The target is a bacterial SCP2 domain-containing protein.

Target sequence: MPATLSLVDYFSVALPNILRQRAQHATAAGVNIRFVVTGRGGGTWTLRLRPPSACVVQGAEWKADLIVSITVPQMRHMLAGTFDARRAIARGDIDLRGDVSLLKHVAFLLQAQNPAGQTAQAL

Starting nanobody, numbered sequentially along the chain: QVQLVETGGGLVQPGGSLKLSCAASGSTISIYIMGWYRQAPGKQRELVATMNSNGRTYSEDSVKGRFTISRDNAKNTVYLQMNSLKPEDTAVYYCNAFYLGGGIKDYWGQGTQVTVSS

The predicted pose of the binder on its target:
């Protein structure tokens, strides 16, 4: 049984802490990325990855350069490193609107939460 | 490993048309989000259009209605049909294959020059 971190706690606590620890890297992209996580335990958060500081804000008030719409189960798979993008896209469990290459700027955040084969996530 | 080779660029007059091709090898394009990007001199590379593996497309407003992304899975090739070309479309056009799976990977071609001049 994998440890269950709620997505609300991830976006509200864990991710903001990661962004502060990596502030220069996190602000270098100069973009906003929105996650719309659908289903029970989901929500909408916008990552502001631009100067003066990177942060996570709840909601959709900020303009986004990329919108990631994803179900709660698939978001949990993505954080766990077990995400099957082909199946998720085919089933409509994920949709990407905008510049998908921007996900590279947050890949370290997603991989940092992946416990399989990743000793850097020992917390 | 995916290798991408863009072809079809060239010099064209305003109002003209070009069709770019991106031939992929090393993997089937059906599992990727395929994309066209462009970079004009002195500017950042920008998205032009994408196609998800399920066929859904997205285009930037500046090219919507004029540019159409398409693919031929049998030829492992993605295309960009560019109509009603304008001088501001002048750029190097790059093909991108983006994989979102157990890890995030993308691959870029070397680019093909499109020049729209009077």
């Amino acid at each position: 049984m994998p440890a269950t971190l709620s997505l609300v706690d991830y976006f509200s606590v864990a991710l903001p802490n990661i962004l502060r620890q990596r502030a220069q890297h996190a602000t270098a992209a100069g973009v906003n990325i929105r996650f719309v996580v659908t289903g029970r335990g989901g929500g909408t958060w916008t990552l502001r990855l631009r100067p003066p500081s990177a942060c996570v804000v709840q909601g959709a008030e900020w303009k986004a350069d990329l919108i990631v719409s994803i179900t709660v189960p698939q978001m949990r798979h993505m954080l766990a490193g077990t995400f099957d993008a082909r199946r998720a896209i085919a089933r409509g469990d994920i949709d990407l609107r905008g510049d998908v290459s921007l996900l590279k700027h947050v890949a370290f955040l997603l991989q940092a939460q992946n416990p399989a084969g990743q000793t850097a996530q020992a917390l | 490993q995916v290798q991408l080779v863009e072809t079809g660029g060239g010099l064209v007059q305003p109002g003209g048309s070009l069709k770019l091709s991106c031939a992929a090898s090393g993997s089937t394009i059906s599992i990727y989000i395929m994309g066209w990007y462009r970079q004009a001199p002195g500017k950042q590379r920008e998205l032009v259009a994408t196609m998800n593996s399920n066929g859904r497309t997205y285009s930037e407003d500046s090219v919507k209605g004029r540019f159409t992304i398409s693919r031929d899975n049998a030829k492992n090739t993605v295309y960009l049909q560019m109509n009603s070309l304008k001088p501001e479309d002048t750029a190097v056009y790059y093909c991108n294959a983006f994989y979102l799976g157990g890890g995030i990977k993308d691959y870029w071609g070397q680019g093909t020059q499109v020049t729209v001049s009077s």

All structures and binding effects described here were computed rather than measured.

The first round swapped S to R at position 53, in the binder's CDR2, where serine grazed target I89. Predicted affinity was lower, and the starting design remained the baseline. The variant could not be placed reliably on the target, leaving the cause uncertain.

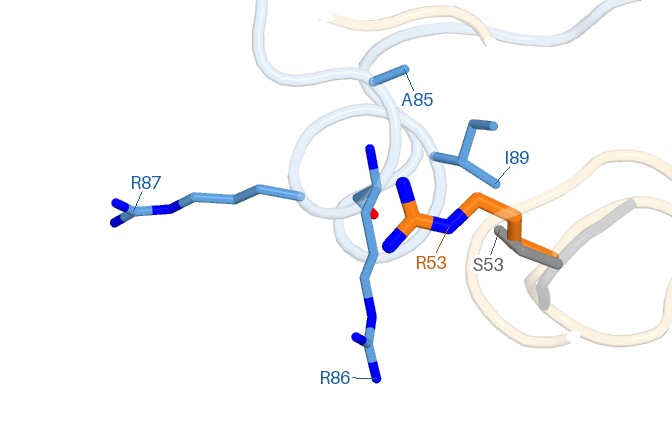
S to R at position 53, laid onto the earlier pose, with the old side chain gray, the new one orange and target A85, R86, R87 and I89 blue. Dashes in these pictures mark polar contacts in a single prediction; some don't hold up in repeat predictions, and the text doesn't count them.

Next came I to F at position 104, in CDR3. The isoleucine lay against target L103, K104 and A107. This swap was predicted to boost binding greatly and became the baseline. Phenylalanine kept those neighbors and also reached target L110, while binder Y58 gained a hydrogen bond to target D95. The larger ring probably covered this mostly hydrophobic helical surface more fully.

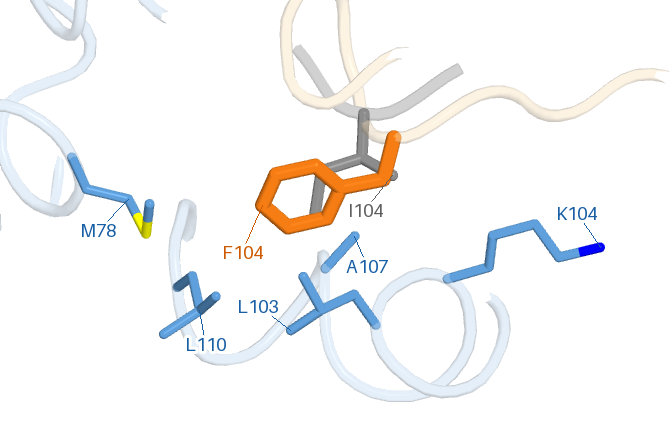
I to F at position 104, with target M78, L103, K104, A107 and L110.

The third round tried S to A at position 53, the serine at the edge of target I89. Predicted affinity hardly moved, and the baseline stood. Alanine packed against I89, but binder L100 lost touch with target F83 and A85. The serine hydroxyl appeared dispensable.

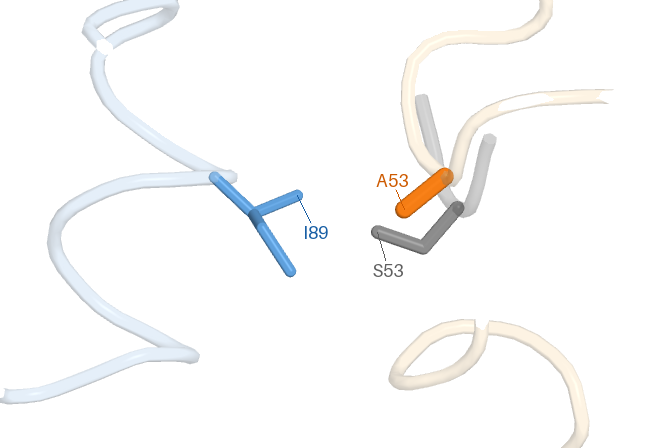
S to A at position 53, with target I89.

In CDR3, G to M at position 102 replaced a glycine that brushed target Q121 and L123. Binding was predicted to stay about the same, so the swap was not kept. Methionine only skimmed target Q111, apparently finding no pocket to fill. The backbone of binder G101 gained a hydrogen bond to Q111, while binder Y58 lost its bond to target D95.

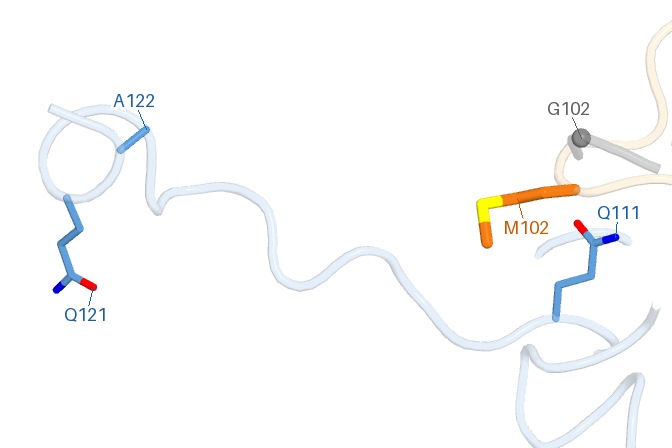
G to M at position 102, with target Q111, Q121 and A122.

The following swap, Y to M at position 32, changed a CDR1 residue with no persistent target contact. Predicted affinity was higher, and M32 joined F104 in the baseline. Methionine made no lasting contact either, and binder L100 moved off target F83 and A85. The contacts did not explain the gain, which may have come from a change in loop shape.

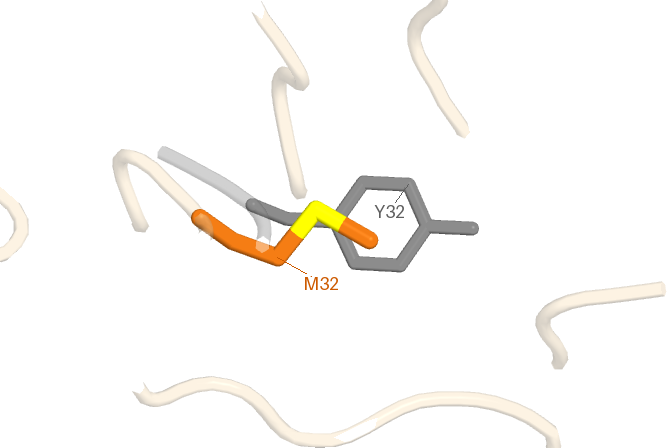
Y to M at position 32, with no target residue near enough to draw.

Also in CDR1, I to S at position 29 replaced another residue lacking steady contact with the target. It was predicted to diminish binding and was dropped. The serine's backbone hydrogen-bonded to target R86, but binder N52 lost its bond to the backbone of target L96. Isoleucine may have supported the loop from within, a job poorly suited to a small polar residue.

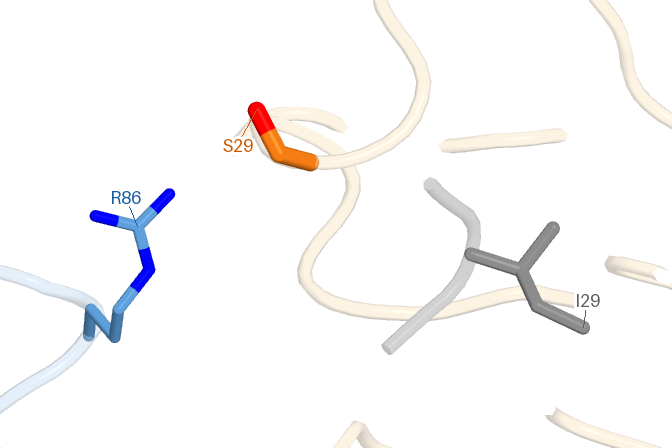
I to S at position 29, with target R86 and the old binder laid onto the new pose.

Round seven made the swap Y to H at position 58, in CDR2. The tyrosine hydrogen-bonded to target D95 and packed against both D95 and R97. Predicted affinity fell, leaving the baseline in place. Histidine retained the hydrogen bond and the R97 contact but no longer packed on D95, suggesting that the larger ring's fit against this strand mattered.

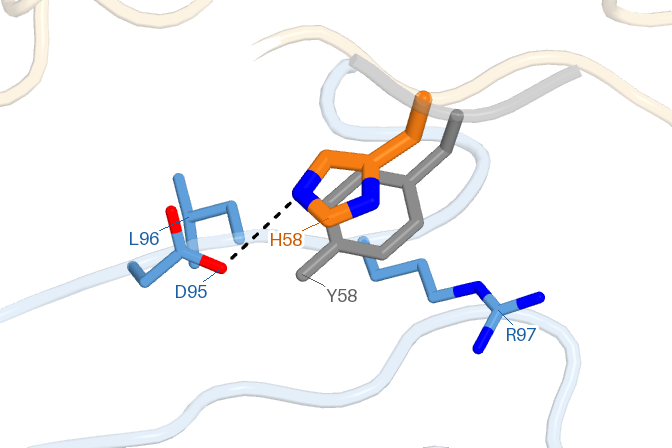
Y to H at position 58, with target D95, L96 and R97.

Back in CDR3, F to L at position 98 altered a residue resting on target V100, S101 and L103. The swap was predicted to boost binding and was carried into the baseline. Leucine kept V100 and L103. Binder Y37 gained hydrogen bonds to the backbone of target V100 and S101, and binder T50 now packed on V100. The smaller hydrophobic side chain probably let this face of the nanobody settle closer.

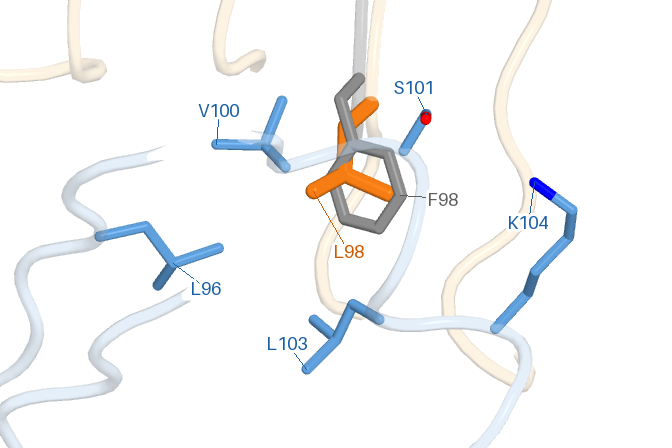
F to L at position 98, with target L96, V100, S101, L103 and K104.

The next round swapped N to V at position 54, a CDR2 residue with no steady contact in this baseline. Lower predicted affinity ruled it out. Valine only grazed target I89, while binder N52 and Y37 lost hydrogen bonds to the backbone of target L96 and V100, respectively. A branched side chain may have distorted a turn that accommodated asparagine.

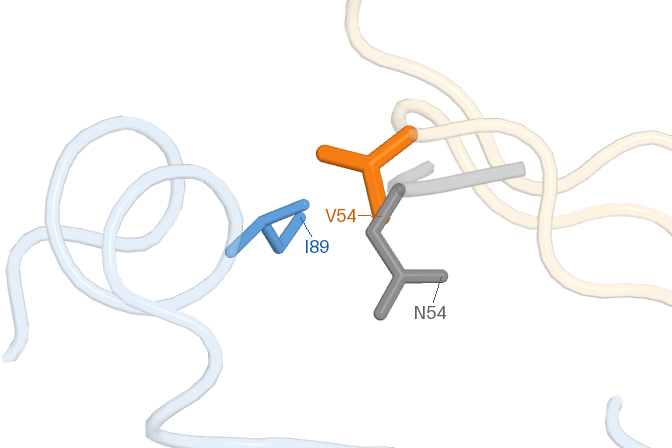
N to V at position 54, with target I89.

Y to H at position 58 was then tried with L98 present. The tyrosine still hydrogen-bonded to target D95 and lay against D95 and R97. Predicted affinity was lower, and tyrosine stayed. Histidine kept only the R97 contact. Binder K64 no longer sat near the like-charged R97, but any relief seemed too small to offset losing D95.

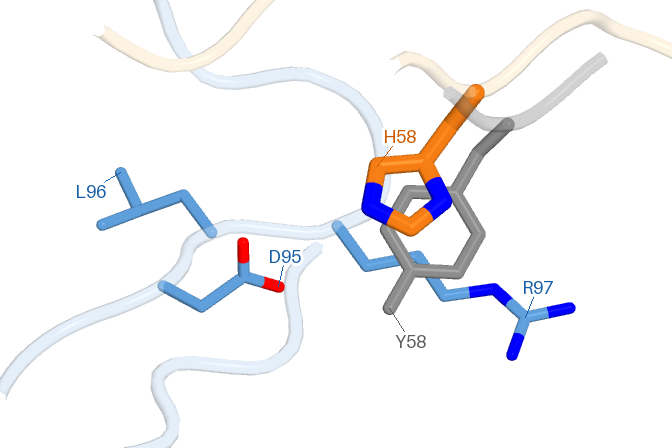
Y to H at position 58, with target D95, L96 and R97.

I to S at position 29 also returned, with the isoleucine still making no regular target contact. The swap was predicted to diminish binding sharply and was discarded. Serine merely brushed target R86, and binder N52, S53 and L100 lost their packing on target D95, I89 and I94, respectively. Such scattered losses were consistent with a structural role for I29.

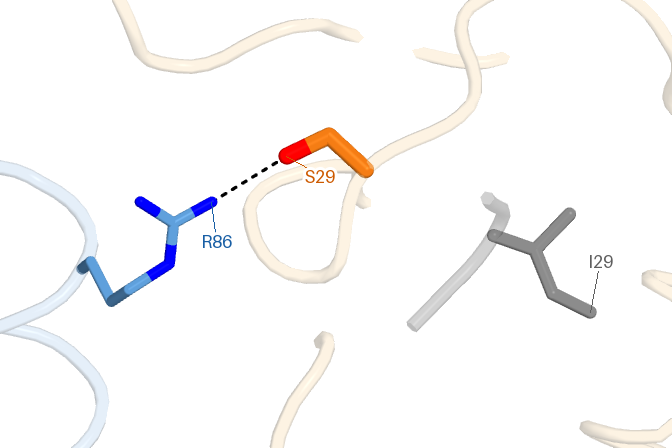
I to S at position 29, with target R86 and the old binder laid onto the new pose.

Round twelve revisited S to R at position 53, where serine now packed against target I89. Predicted affinity was much lower, so the baseline held. Arginine touched I89 and hydrogen-bonded to its backbone, but binder N52 lost its packing on target D95 and binder L100 came off target L96. Since alanine had been tolerated, arginine's bulk or charge was the likely problem.

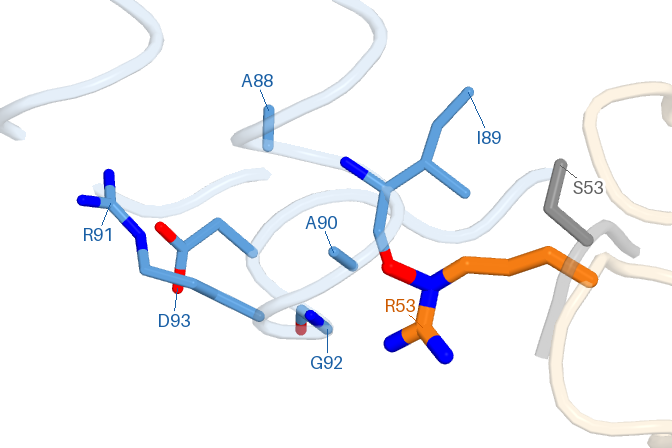
S to R at position 53, with target A88, I89, A90, R91, G92 and D93.

In CDR1, I to V at position 33 shortened a side chain that touched target L96 and V100. Predicted binding was essentially unchanged, and isoleucine was retained. Valine kept V100, although both it and binder L100 lost contact with L96. Covering V100 may have been the more important task here.

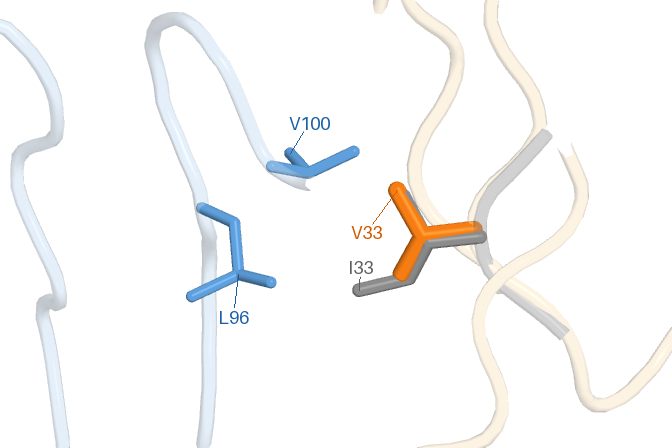
I to V at position 33, with target L96 and V100.

The swap F to I at position 104 restored the original residue in place of a ring that contacted target M78, L103, A107 and L110. It was predicted to diminish binding and was not adopted. Isoleucine touched target L103, K104 and L123, and the pose shifted, costing binder I33, T50 and N52 some of their packing. The ring's reach toward M78 and L110 probably helped anchor the whole nanobody.

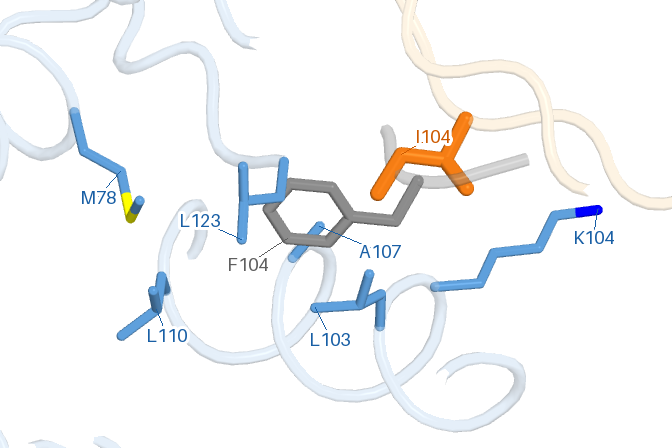
F to I at position 104, with target M78, L103, K104, A107, L110 and L123.

Next, Y to Q at position 58 replaced the tyrosine that bonded to target D95 and packed on D95 and R97. Predicted affinity dropped steeply, and the baseline was kept. Glutamine stayed on R97 and hydrogen-bonded to the backbone of target G98, but lost D95, while binder R56 came close to the like-charged R97. As with histidine, hydrogen-bonding ability seemed no substitute for tyrosine's packing.

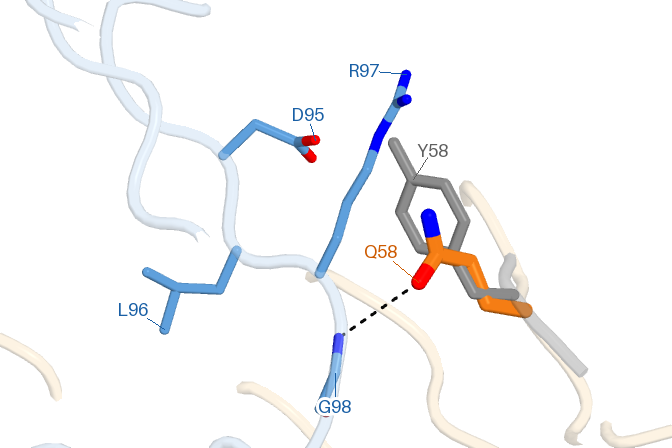
Y to Q at position 58, with target D95, L96, R97 and G98.

In CDR3, G to R at position 101 changed a glycine lightly touching target A85. This was predicted to diminish binding severely, so glycine remained. The arginine lay near target R86 and the pose shifted, with binder Y37 and T50 losing their hold on target V100. Repulsion between the arginines was a plausible cause, as was the loss of glycine's flexibility.

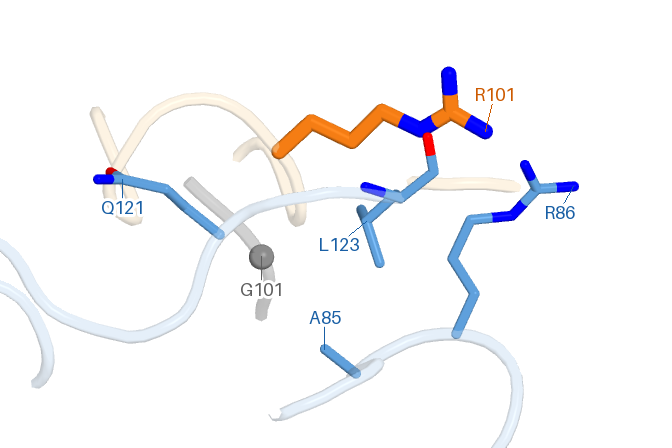
G to R at position 101, with target A85, R86, Q121 and L123.

S to G at position 30 removed a CDR1 side chain that skimmed target I89. Predicted affinity was about the same, and the baseline did not change. Glycine made no lasting contact, suggesting that the serine's touch had contributed little.

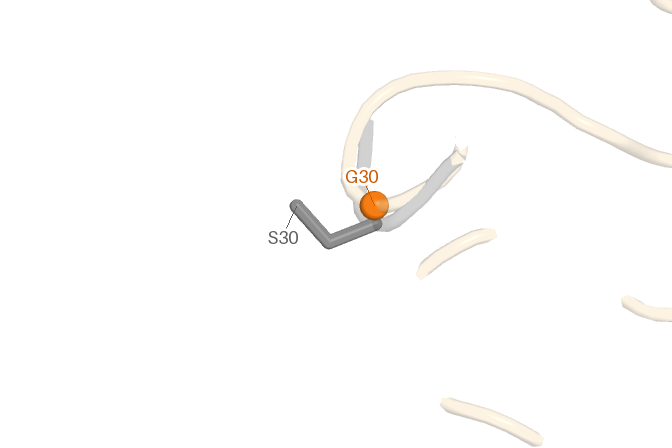
S to G at position 30, with no target residue near enough to draw.

The best design combined Y to M at position 32, F to L at position 98 and I to F at position 104. Its interface was modelled with confidence, and its predicted affinity was far higher than that of the starting nanobody.

Final sequence: QVQLVETGGGLVQPGGSLKLSCAASGSTISIMIMGWYRQAPGKQRELVATMNSNGRTYSEDSVKGRFTISRDNAKNTVYLQMNSLKPEDTAVYYCNALYLGGGFKDYWGQGTQVTVSS

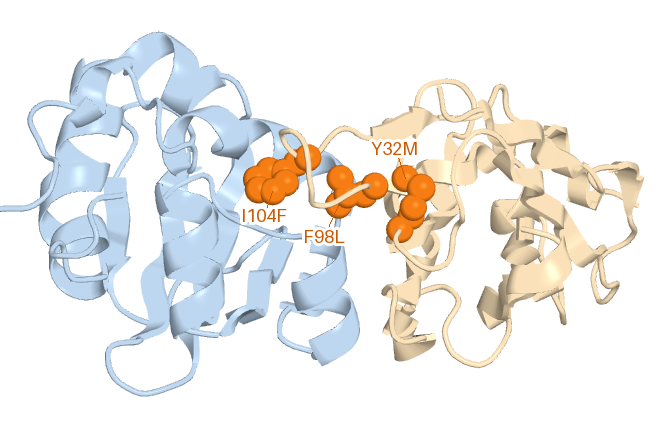
The final complex, with the target pale blue, the binder pale orange and the changed side chains as orange spheres.

The predictions favored hydrophobic side chains sized to their sites: an aromatic ring at binder position 104 for target M78, L103, A107 and L110, the smaller leucine at 98 for target V100 and L103, and isoleucine or valine at 33 for V100. On the target's strand, they favored tyrosine at 58 against D95 and R97, supported by binder N52 hydrogen-bonding to D95, R56 forming a salt bridge with it, and L100 packing on I94 and L96. Binder Y37 hydrogen-bonded to target D99 and the adjoining backbone, and binder D106 paired with target K104, though neither was varied.

Elsewhere on the binder, the predictions favored a small residue at 53, isoleucine at 29 and methionine at 32, even though the last two made no steady contact. They argued against arginine at 53 or 101, histidine or glutamine at 58, valine at 54 and serine at 29, even when such a swap brought a new hydrogen bond.